Designing a minibinder against an ArsR family transcriptional regulator

The target is an ArsR family transcriptional regulator from a Paracoccaceae bacterium, and the sequence used here may be one domain of it.

Target sequence: MSRPETDHIARLSFAMGHPRRVALFDLLSARPETGNSLAALENASKIPRASLIYHLRRMESVGLVRRRAKGSSTELTLVRSALSPLKSAVASRACGTLSAGIQPPKLKVYT

Starting binder, 64 residues: NKLVEFFRELLELAKGEDPIPPYLFKSILRIFEKDGKSKETVKKLKENEDEIEKLIKEYLEENQ

Structure prediction before any mutation:
Amino acid sequence: MSRPETDHIARLSFAMGHPRRVALFDLLSARPETGNSLAALENASKIPRASLIYHLRRMESVGLVRRRAKGSSTELTLVRSALSPLKSAVASRACGTLSAGIQPPKLKVYT
Amino acid sequence: NKLVEFFRELLELAKGEDPIPPYLFKSILRIFEKDGKSKETVKKLKENEDEIEKLIKEYLEENQ
Repeated sequence: MSRPETDHIARLSFAMGHPRRVALFDLLSARPETGNSLAALENASKIPRASLIYHLRRMESVGLVRRRAKGSSTELTLVRSALSPLKSAVASRACGTLSAGIQPPKLKVYT
Repeated sequence: NKLVEFFRELLELAKGEDPIPPYLFKSILRIFEKDGKSKETVKKLKENEDEIEKLIKEYLEENQ
């Protein structure tokens, strides 16, 4: 397992380590890919705007959310595949090598 | 136990970084619960919940 992959899985874990960010992931997963302006997400999530911006930036920093220009506005899009390394790492440790041919990533501790 | 070791490794990687939120385990569990296709993973996470939450609490107490 390369060091960049191990660091990435940890960063994904930390980014998903907050209930509001998991709720945002679920919300974006259930919504269409278009129309997710900041105002629309504030309305749908009931998360105050400052907190919403903070959590979305945390998700964007690890690639879970992408900003896209849409005409004169900016939309937020969920990158569904971005969680695959984290999900694989957890699932393989929980279930071993069930049905997956993917070797589980290994986290390194740098001491 | 591989799941507990995974969380221990995450906490070791968090040293010198921003503090790990106390909801790390619950948030990761929720990802799989919403997936709907990960029932065995959810079962295994729940079986290890007490031990993993203990690791997180000890980490937070040591790094406040």

The site is mostly helical. One part runs from target Thr6 past Phe14, through a loop at Gly17 and His18, to Asp26. Another runs from target Leu83 to Cys95 and includes Lys87, Val90, Arg93 and Ala94. The binder meets them with three helices and the loop after its first helix.

All structures and binding effects here are computed, not measured. Each candidate is built from and compared with the reference, the best design so far.

The first candidate changes Leu13 to Lys and Ser27 to Ala, and its predicted affinity rises relative to the starting design. In the binder's first helix, Lys13 keeps leucine's contacts with target Thr6 and Ala10 and adds a salt bridge to Asp7. Lysine suits such a spot, having a greasy stem and a charged tip. In the second helix, Ala27 gives up hydrogen bonds to the backbone of target Met16 and His18 and rests against Met16. The salt bridge is a plausible source of the gain, though neither substitution is tested alone. Both enter the reference.

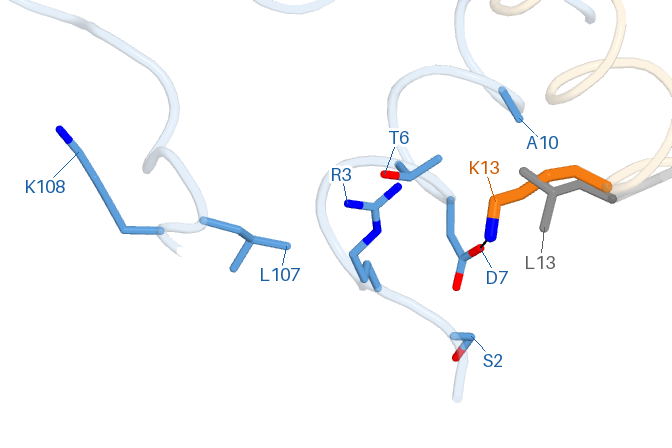
Leu13 to Lys near target Thr6, Asp7 and Ala10, with the old side chain gray, the new one orange and target residues blue. Here and below, any dashes link polar atoms that lie close in one sampled model; the description keeps to bonds found in a majority of the models.

Changing Leu3 to Lys and Glu40 to Arg yields a much looser binder in the prediction. Near the start of the first helix, Leu3 lies against target Arg93 and Ala94, whereas lysine keeps only Ala94. In the third helix, Arg40 loses glutamate's contact with target Cys95. A positive charge at binder position 3 may be unwelcome so near the target's arginine. The reference stands.

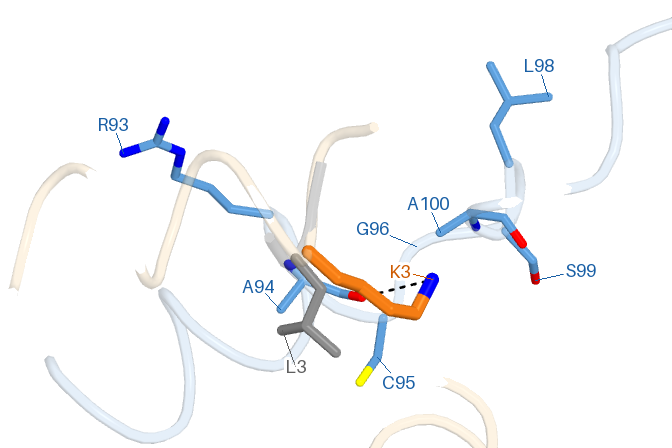
Leu3 to Lys near target Arg93, Ala94 and Cys95.

The modelled effect of Phe32 to Tyr with Glu40 to Asp is to reduce binding. In the second helix, Tyr32 retains the ring's contacts with target Lys87 and Val90 and adds a hydrogen bond to the Lys87 backbone, while the shorter Asp40 hardly reaches target Cys95. A new hydrogen bond need not be a gain, since a hydroxyl must shed water to make it. Neither substitution is kept.

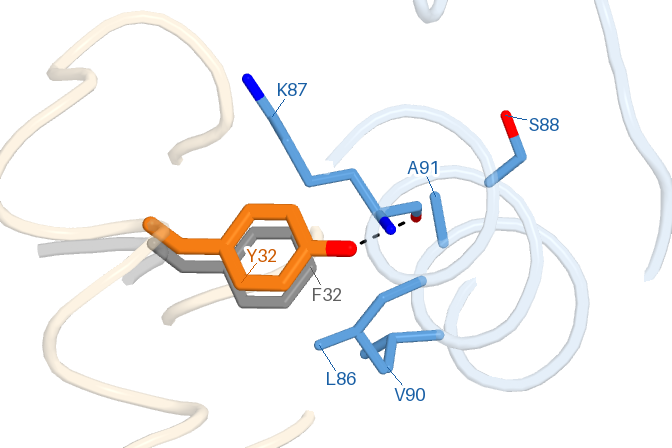
Phe32 to Tyr beside target Lys87 and Val90.

Asp35 to Gln with Lys44 to Val is predicted to be detrimental. The binder's Asp35 forms a salt bridge with target Lys87, which neutral glutamine can only lean against. Val44 still meets target Ala94, but binder Leu3 loses that residue and binder Glu40 loses target Cys95. The missing charge pair is the simplest explanation, and the pair of substitutions is dropped.

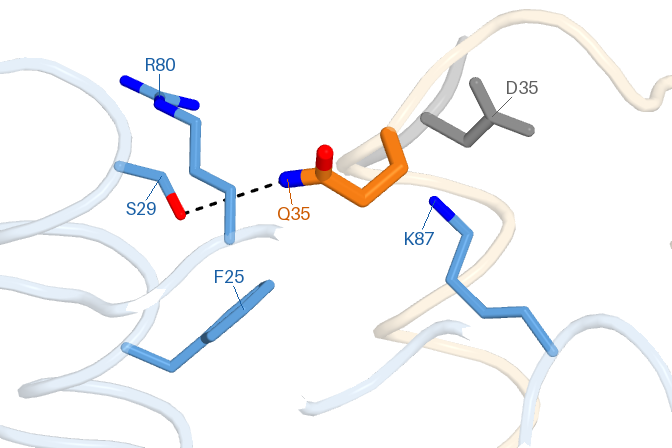
Asp35 to Gln near target Arg80 and Lys87.

With Ala14 to Gly and Leu24 to Gly, the computed grip is far looser than before. The binder's Ala14, in the loop, rests on target Phe14, and its Leu24, in the second helix, on target Ser13. The glycines only graze these partners. Glycine removes nonpolar surface and frees the backbone, so both fit and helix stability may suffer. The reference is unchanged.

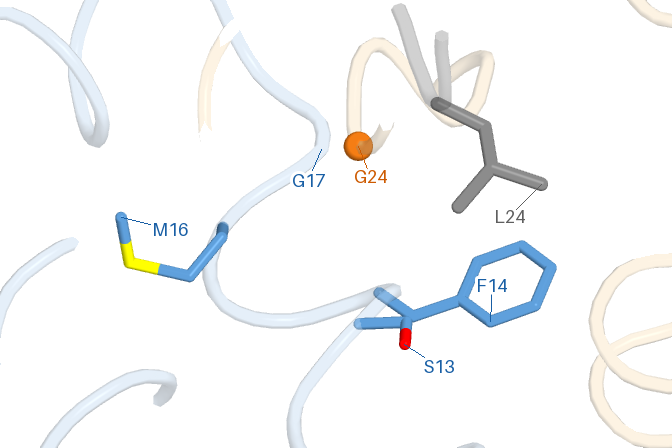
Leu24 to Gly facing target Ser13, Phe14, Met16 and Gly17.

Leu3 to Ser with Lys34 to Tyr appears to impair predicted binding severely. Ser3 trades leucine's packing against target Arg93 and Ala94 for hydrogen bonding to the Ala94 backbone, and nearby binder Phe6 loses target Ile9 and Leu86. In the second helix, Tyr34 keeps target Phe25 but exchanges Asp26 for Ser29. A polar residue at position 3 again accompanies a large loss, suggesting that its nonpolar contact matters. This candidate is set aside.

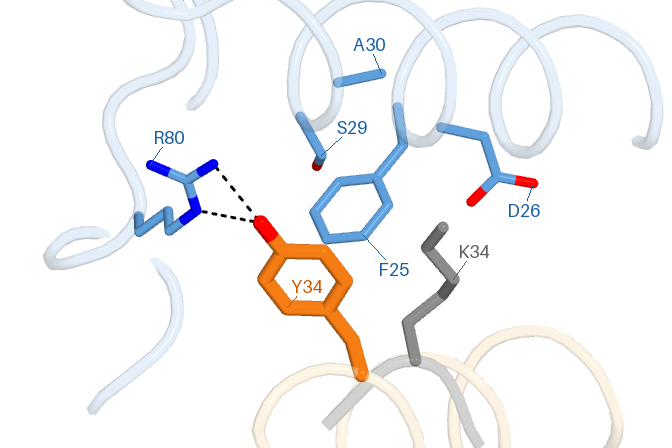
Lys34 to Tyr near target Phe25, Asp26 and Ser29.

For Tyr23 to His with Phe32 to Tyr, predicted affinity falls steeply. Early in the second helix, Tyr23 spreads across target Gly17, His18, Pro19 and Val22, while the smaller histidine holds only Pro19. Tyr32 makes the same contacts as in its earlier appearance. That candidate lost less, which points to the shrunken ring at position 23 as an added cost. Neither change is retained.

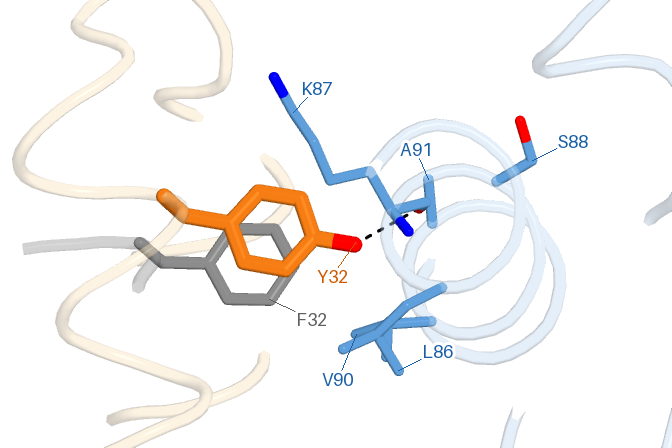
Phe32 to Tyr among target Leu86, Lys87, Val90 and Ala91.

Pro21 to Arg and Thr41 to Ser yield a binder that is expected to be looser. Pro21, at the start of the second helix, sits against target Phe14 and Gly17, whereas arginine merely brushes Gly17. Binder position 41 makes only glancing contacts either way, and binder Ile28 loses target Val90. Proline's compact, rigid ring may help seat this helix. The reference stays.

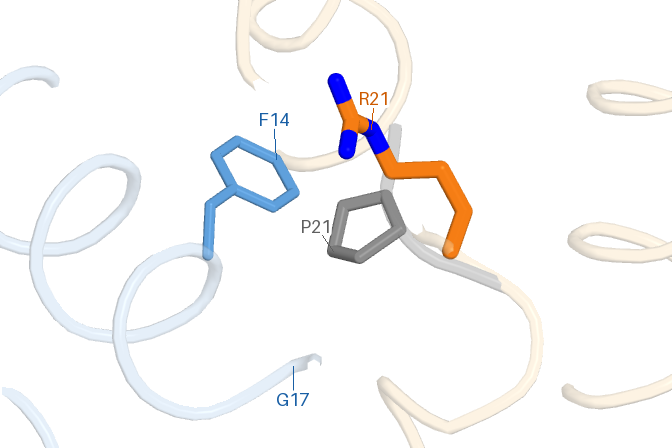
Pro21 to Arg beside target Phe14 and Gly17.

What Leu10 to Pro, Lys13 to Leu and Ile31 to Asp do to modelled binding is reduce it greatly. Pro10 loses target Ala10 and puts a helix-breaking residue inside the first helix, while Leu13 forfeits the salt bridge to target Asp7. In the second helix, Asp31 gains salt bridges to target Arg80 and Lys87 but abandons isoleucine's hydrophobic partners, Met16 and Leu83. Any of the three could contribute, and none is kept.

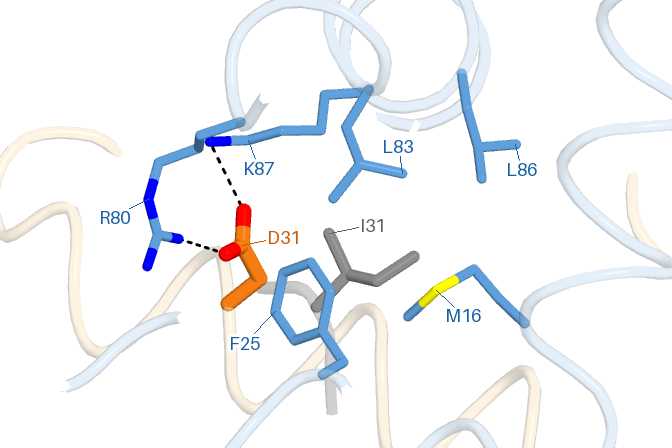
Ile31 to Asp among target Met16, Arg80, Leu83 and Lys87.

Tyr23 to Thr with Leu45 to Lys is predicted to be strongly detrimental. The candidate cannot be placed reliably on the target, so its new contacts are unknown. In the reference, which remains in place, Tyr23 covers the target's Gly17 loop and Leu45, in the third helix, meets target Val90. Removing the ring and charging a hydrophobic position are both reasonable suspects.

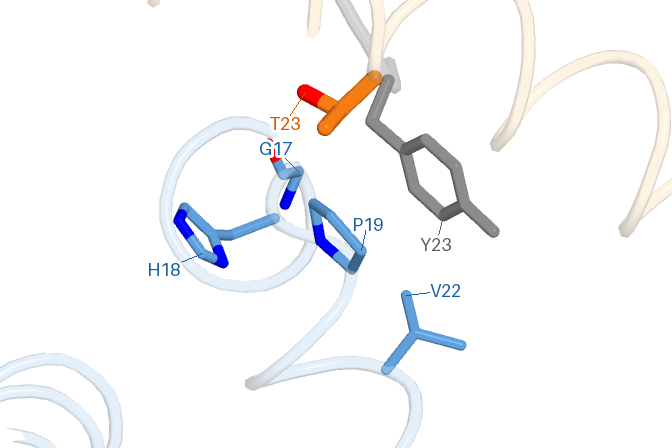
Tyr23 to Thr, overlaid on the reference pose, near target Gly17, His18, Pro19 and Val22.

With Phe6 to Ile and Glu40 to Arg, the computed grip is about as tight as before. In the first helix, Ile6 keeps target Ala89, Val90 and Arg93 while losing Ile9 and Leu86, so a smaller hydrophobic residue seems adequate. Arg40 holds on to target Cys95 this time. Its tolerance here suggests that Leu3 to Lys drove the earlier loss when those two were paired. The reference is not replaced.

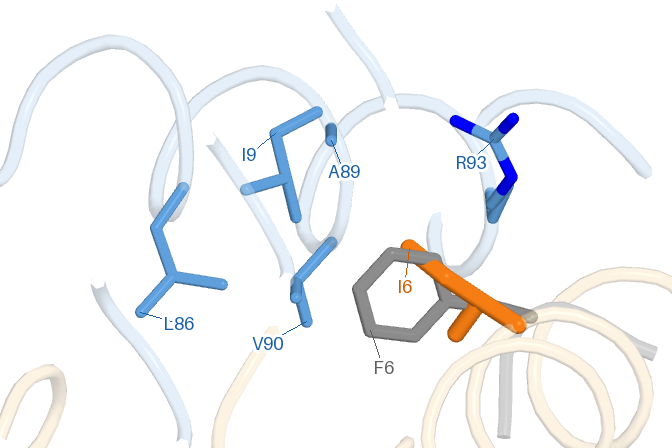
Phe6 to Ile among target Ile9, Leu86, Ala89, Val90 and Arg93.

Leu24 to Gly, Ala27 to Ser and Arg30 to Ser appear to impair predicted binding greatly. Gly24 loses target Ser13, and Ser27 touches target Gly17 in place of Met16. Ser30 gives up arginine's salt bridge to target Asp26 and most of its contact with Val22. Both candidates with Gly24 fare very poorly, consistent with a need for a side chain there, though neither isolates it. All three are discarded.

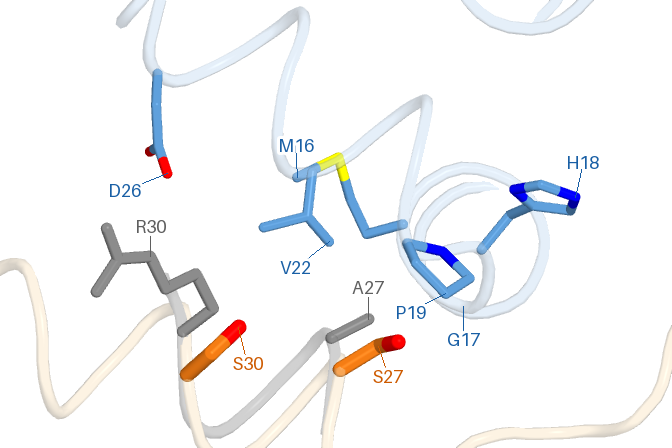
Ala27 to Ser and Arg30 to Ser near target Met16, Gly17, Val22 and Asp26.

For Pro19 to Tyr, Ile20 to Asp and Ala27 to Ser, predicted affinity rises. In the binder's loop, Pro19 has no steady partner, but tyrosine reaches target Phe14. Asp20 leaves that ring, where isoleucine sat, to make a backbone-to-backbone hydrogen bond with target Gly17 and touch target His18 and Pro19. The binder's unchanged Asp18 now hydrogen bonds to target Arg21 and Tyr54, and its restored Ser27 to the target Met16 backbone. Since gains have come with both serine and alanine at position 27, the more fully engaged loop is the likelier cause. This candidate becomes the reference.

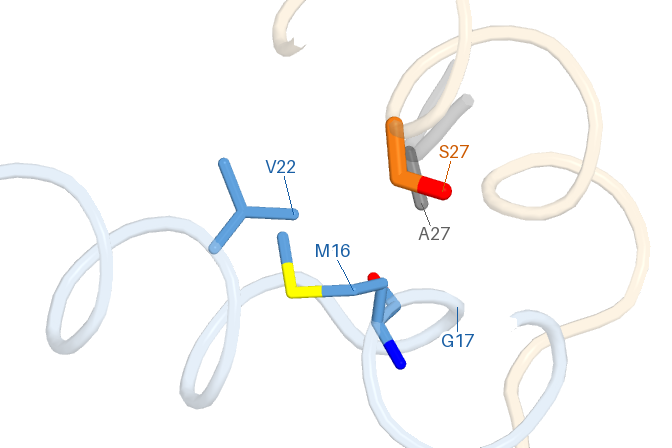
Ala27 to Ser beside target Met16, Gly17 and Val22.

Leu3 to Phe and Ile31 to Ser yield a looser binder in the prediction. Phe3 keeps target Arg93 but exchanges Ala94 for Val90, while binder Phe6 loses target Leu86 and Val90, perhaps crowded by the new ring. Ile31 spans target Met16, Phe25, Leu83 and Lys87, whereas serine only skims Lys87, probably leaving that patch underfilled. Neither is carried forward.

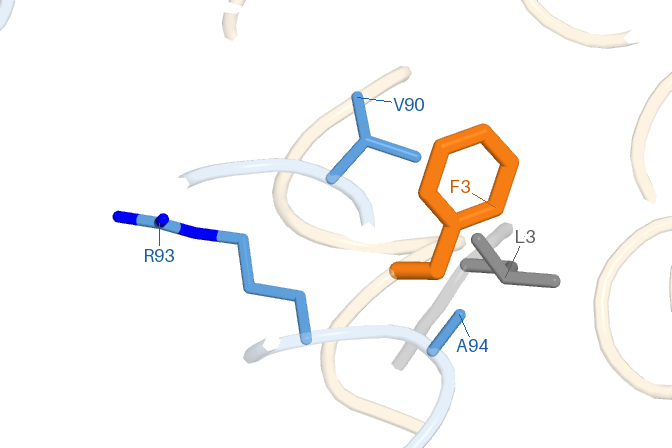
Leu3 to Phe near target Val90, Arg93 and Ala94.

Ile31 to Gln with Lys34 to Tyr does essentially nothing to modelled binding. Gln31 loses target Met16 and Lys87 but still reaches Phe25 and Leu83, so length may matter here as well as hydrophobicity. Tyr34 replaces lysine's salt bridge to target Asp26 with a hydrogen bond and lets go of Phe25 and Ser29. Its apparent harmlessness casts further suspicion on its earlier partner, Leu3 to Ser. The reference holds.

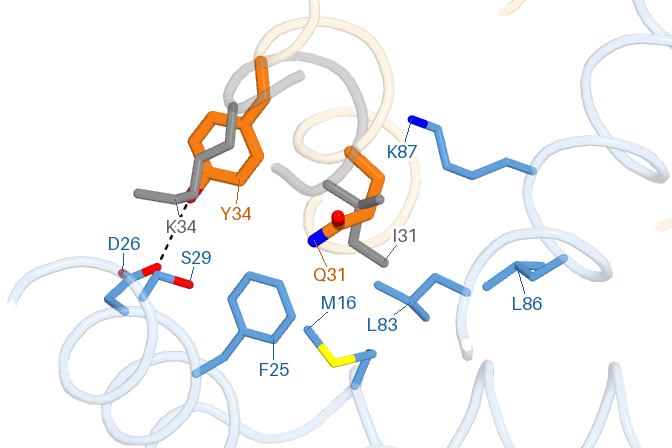
Ile31 to Gln and Lys34 to Tyr near target Phe25, Asp26, Leu83 and Lys87.

Leu3 to Val with Arg30 to His is predicted to be beneficial. Val3 keeps target Ala94 and releases Arg93. Lysine did the same, so the difference between them may lie in valine's small, nonpolar character. His30 swaps the salt bridge to target Asp26 for a hydrogen bond and settles against both Val22 and Asp26, while binder Leu10 gains target Phe14. The contacts do not settle which substitution helps. Both enter the reference.

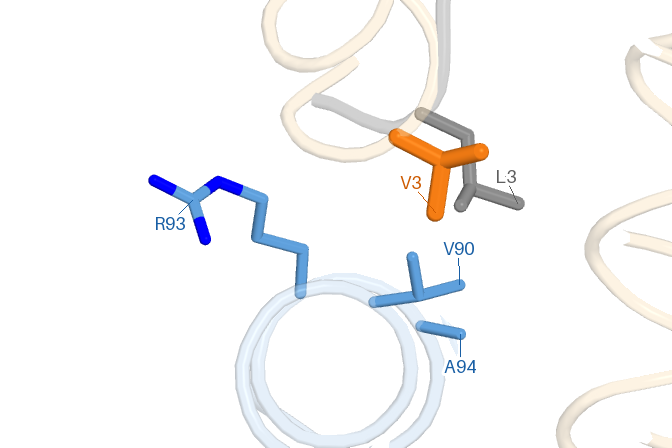
Leu3 to Val near target Val90, Arg93 and Ala94.

With Tyr19 to Ser and Asp20 to Thr, the computed grip is much looser. Ser19 still touches target Phe14, and Thr20 keeps the backbone hydrogen bond to target Gly17 and adds another. However, Thr20 lacks aspartate's contacts with target His18 and Pro19, and binder Leu10 and Leu24 both lose target Phe14. Poorer enclosure of that ring may outweigh the extra bond. The reference keeps its loop.

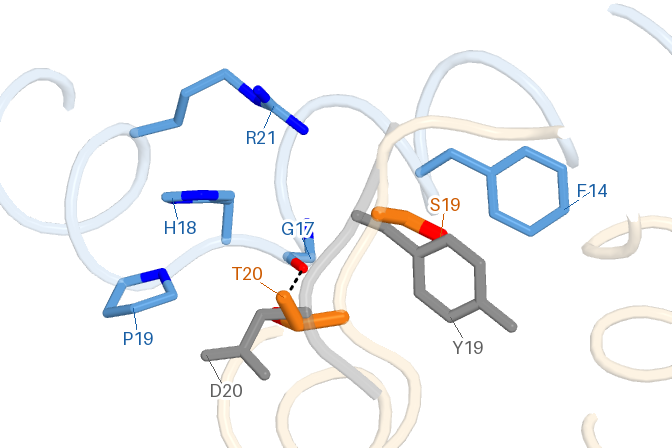
Tyr19 to Ser and Asp20 to Thr near target Phe14, Gly17, His18 and Pro19.

Leu10 to Phe with Asp35 to Ser appears to impair predicted binding sharply. Phe10 keeps target Ala10 and Ser13 but trades Phe14 for Ile9. Ser35 loses the salt bridge to target Lys87, and binder Asp18 loses one to target Arg21. Both replacements of Asp35 accompany a loss, which supports a role for its charge, although the bulkier Phe10 may share the cost. Neither is adopted.

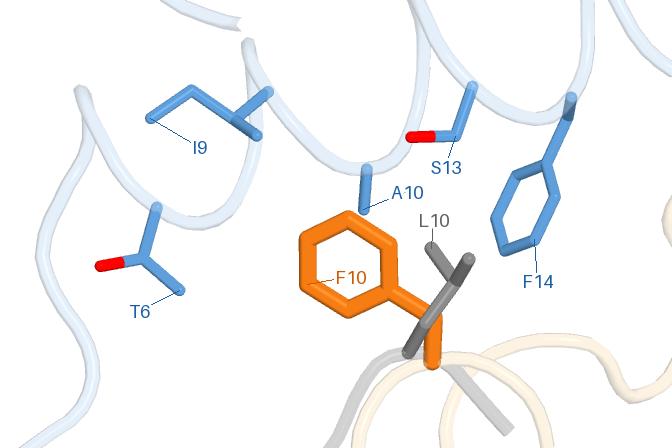
Leu10 to Phe near target Ile9, Ala10, Ser13 and Phe14.

The best design overall carries Leu3 to Val, Leu13 to Lys, Pro19 to Tyr, Ile20 to Asp and Arg30 to His, with position 27 back at serine. It is predicted to bind far better than the starting design, and its interface is modelled with confidence.

Final sequence: NKVVEFFRELLEKAKGEDYDPPYLFKSILHIFEKDGKSKETVKKLKENEDEIEKLIKEYLEENQ

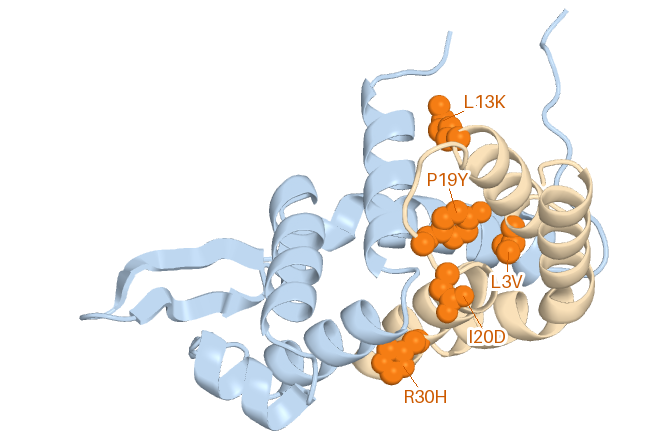
The final complex, with the target pale blue, the binder pale orange and side chains that differ from the start as orange spheres.

Because substitutions always come in groups, the preferences at single positions are inferences. The predictions favor a nonpolar center, with binder Phe6, Ile28, Phe32 and Leu45 around target Val90, and valine or leucine at position 3 against target Ala94. Isoleucine seems acceptable at position 6, and position 31 does best with enough reach to meet target Leu83, as isoleucine or glutamine has. They also favor enclosing target Phe14 with binder Leu10, Ala14, Tyr19 and Leu24, and following the target's Gly17 loop with binder Asp20, Pro21 and the broad ring of Tyr23.

Around this center, the predictions favor matched polar partners: binder Lys13 for target Asp7, binder Asp35 for target Lys87, binder Asp18 for target Arg21 and Tyr54, and hydrogen bond donors at binder positions 30 and 34 for target Asp26. They argue against glycine or proline within the contacting helices, polar residues at position 3, tyrosine at position 32, shortened side chains at positions 19, 23, 24 and 31, and giving up close packing for an extra hydrogen bond or salt bridge.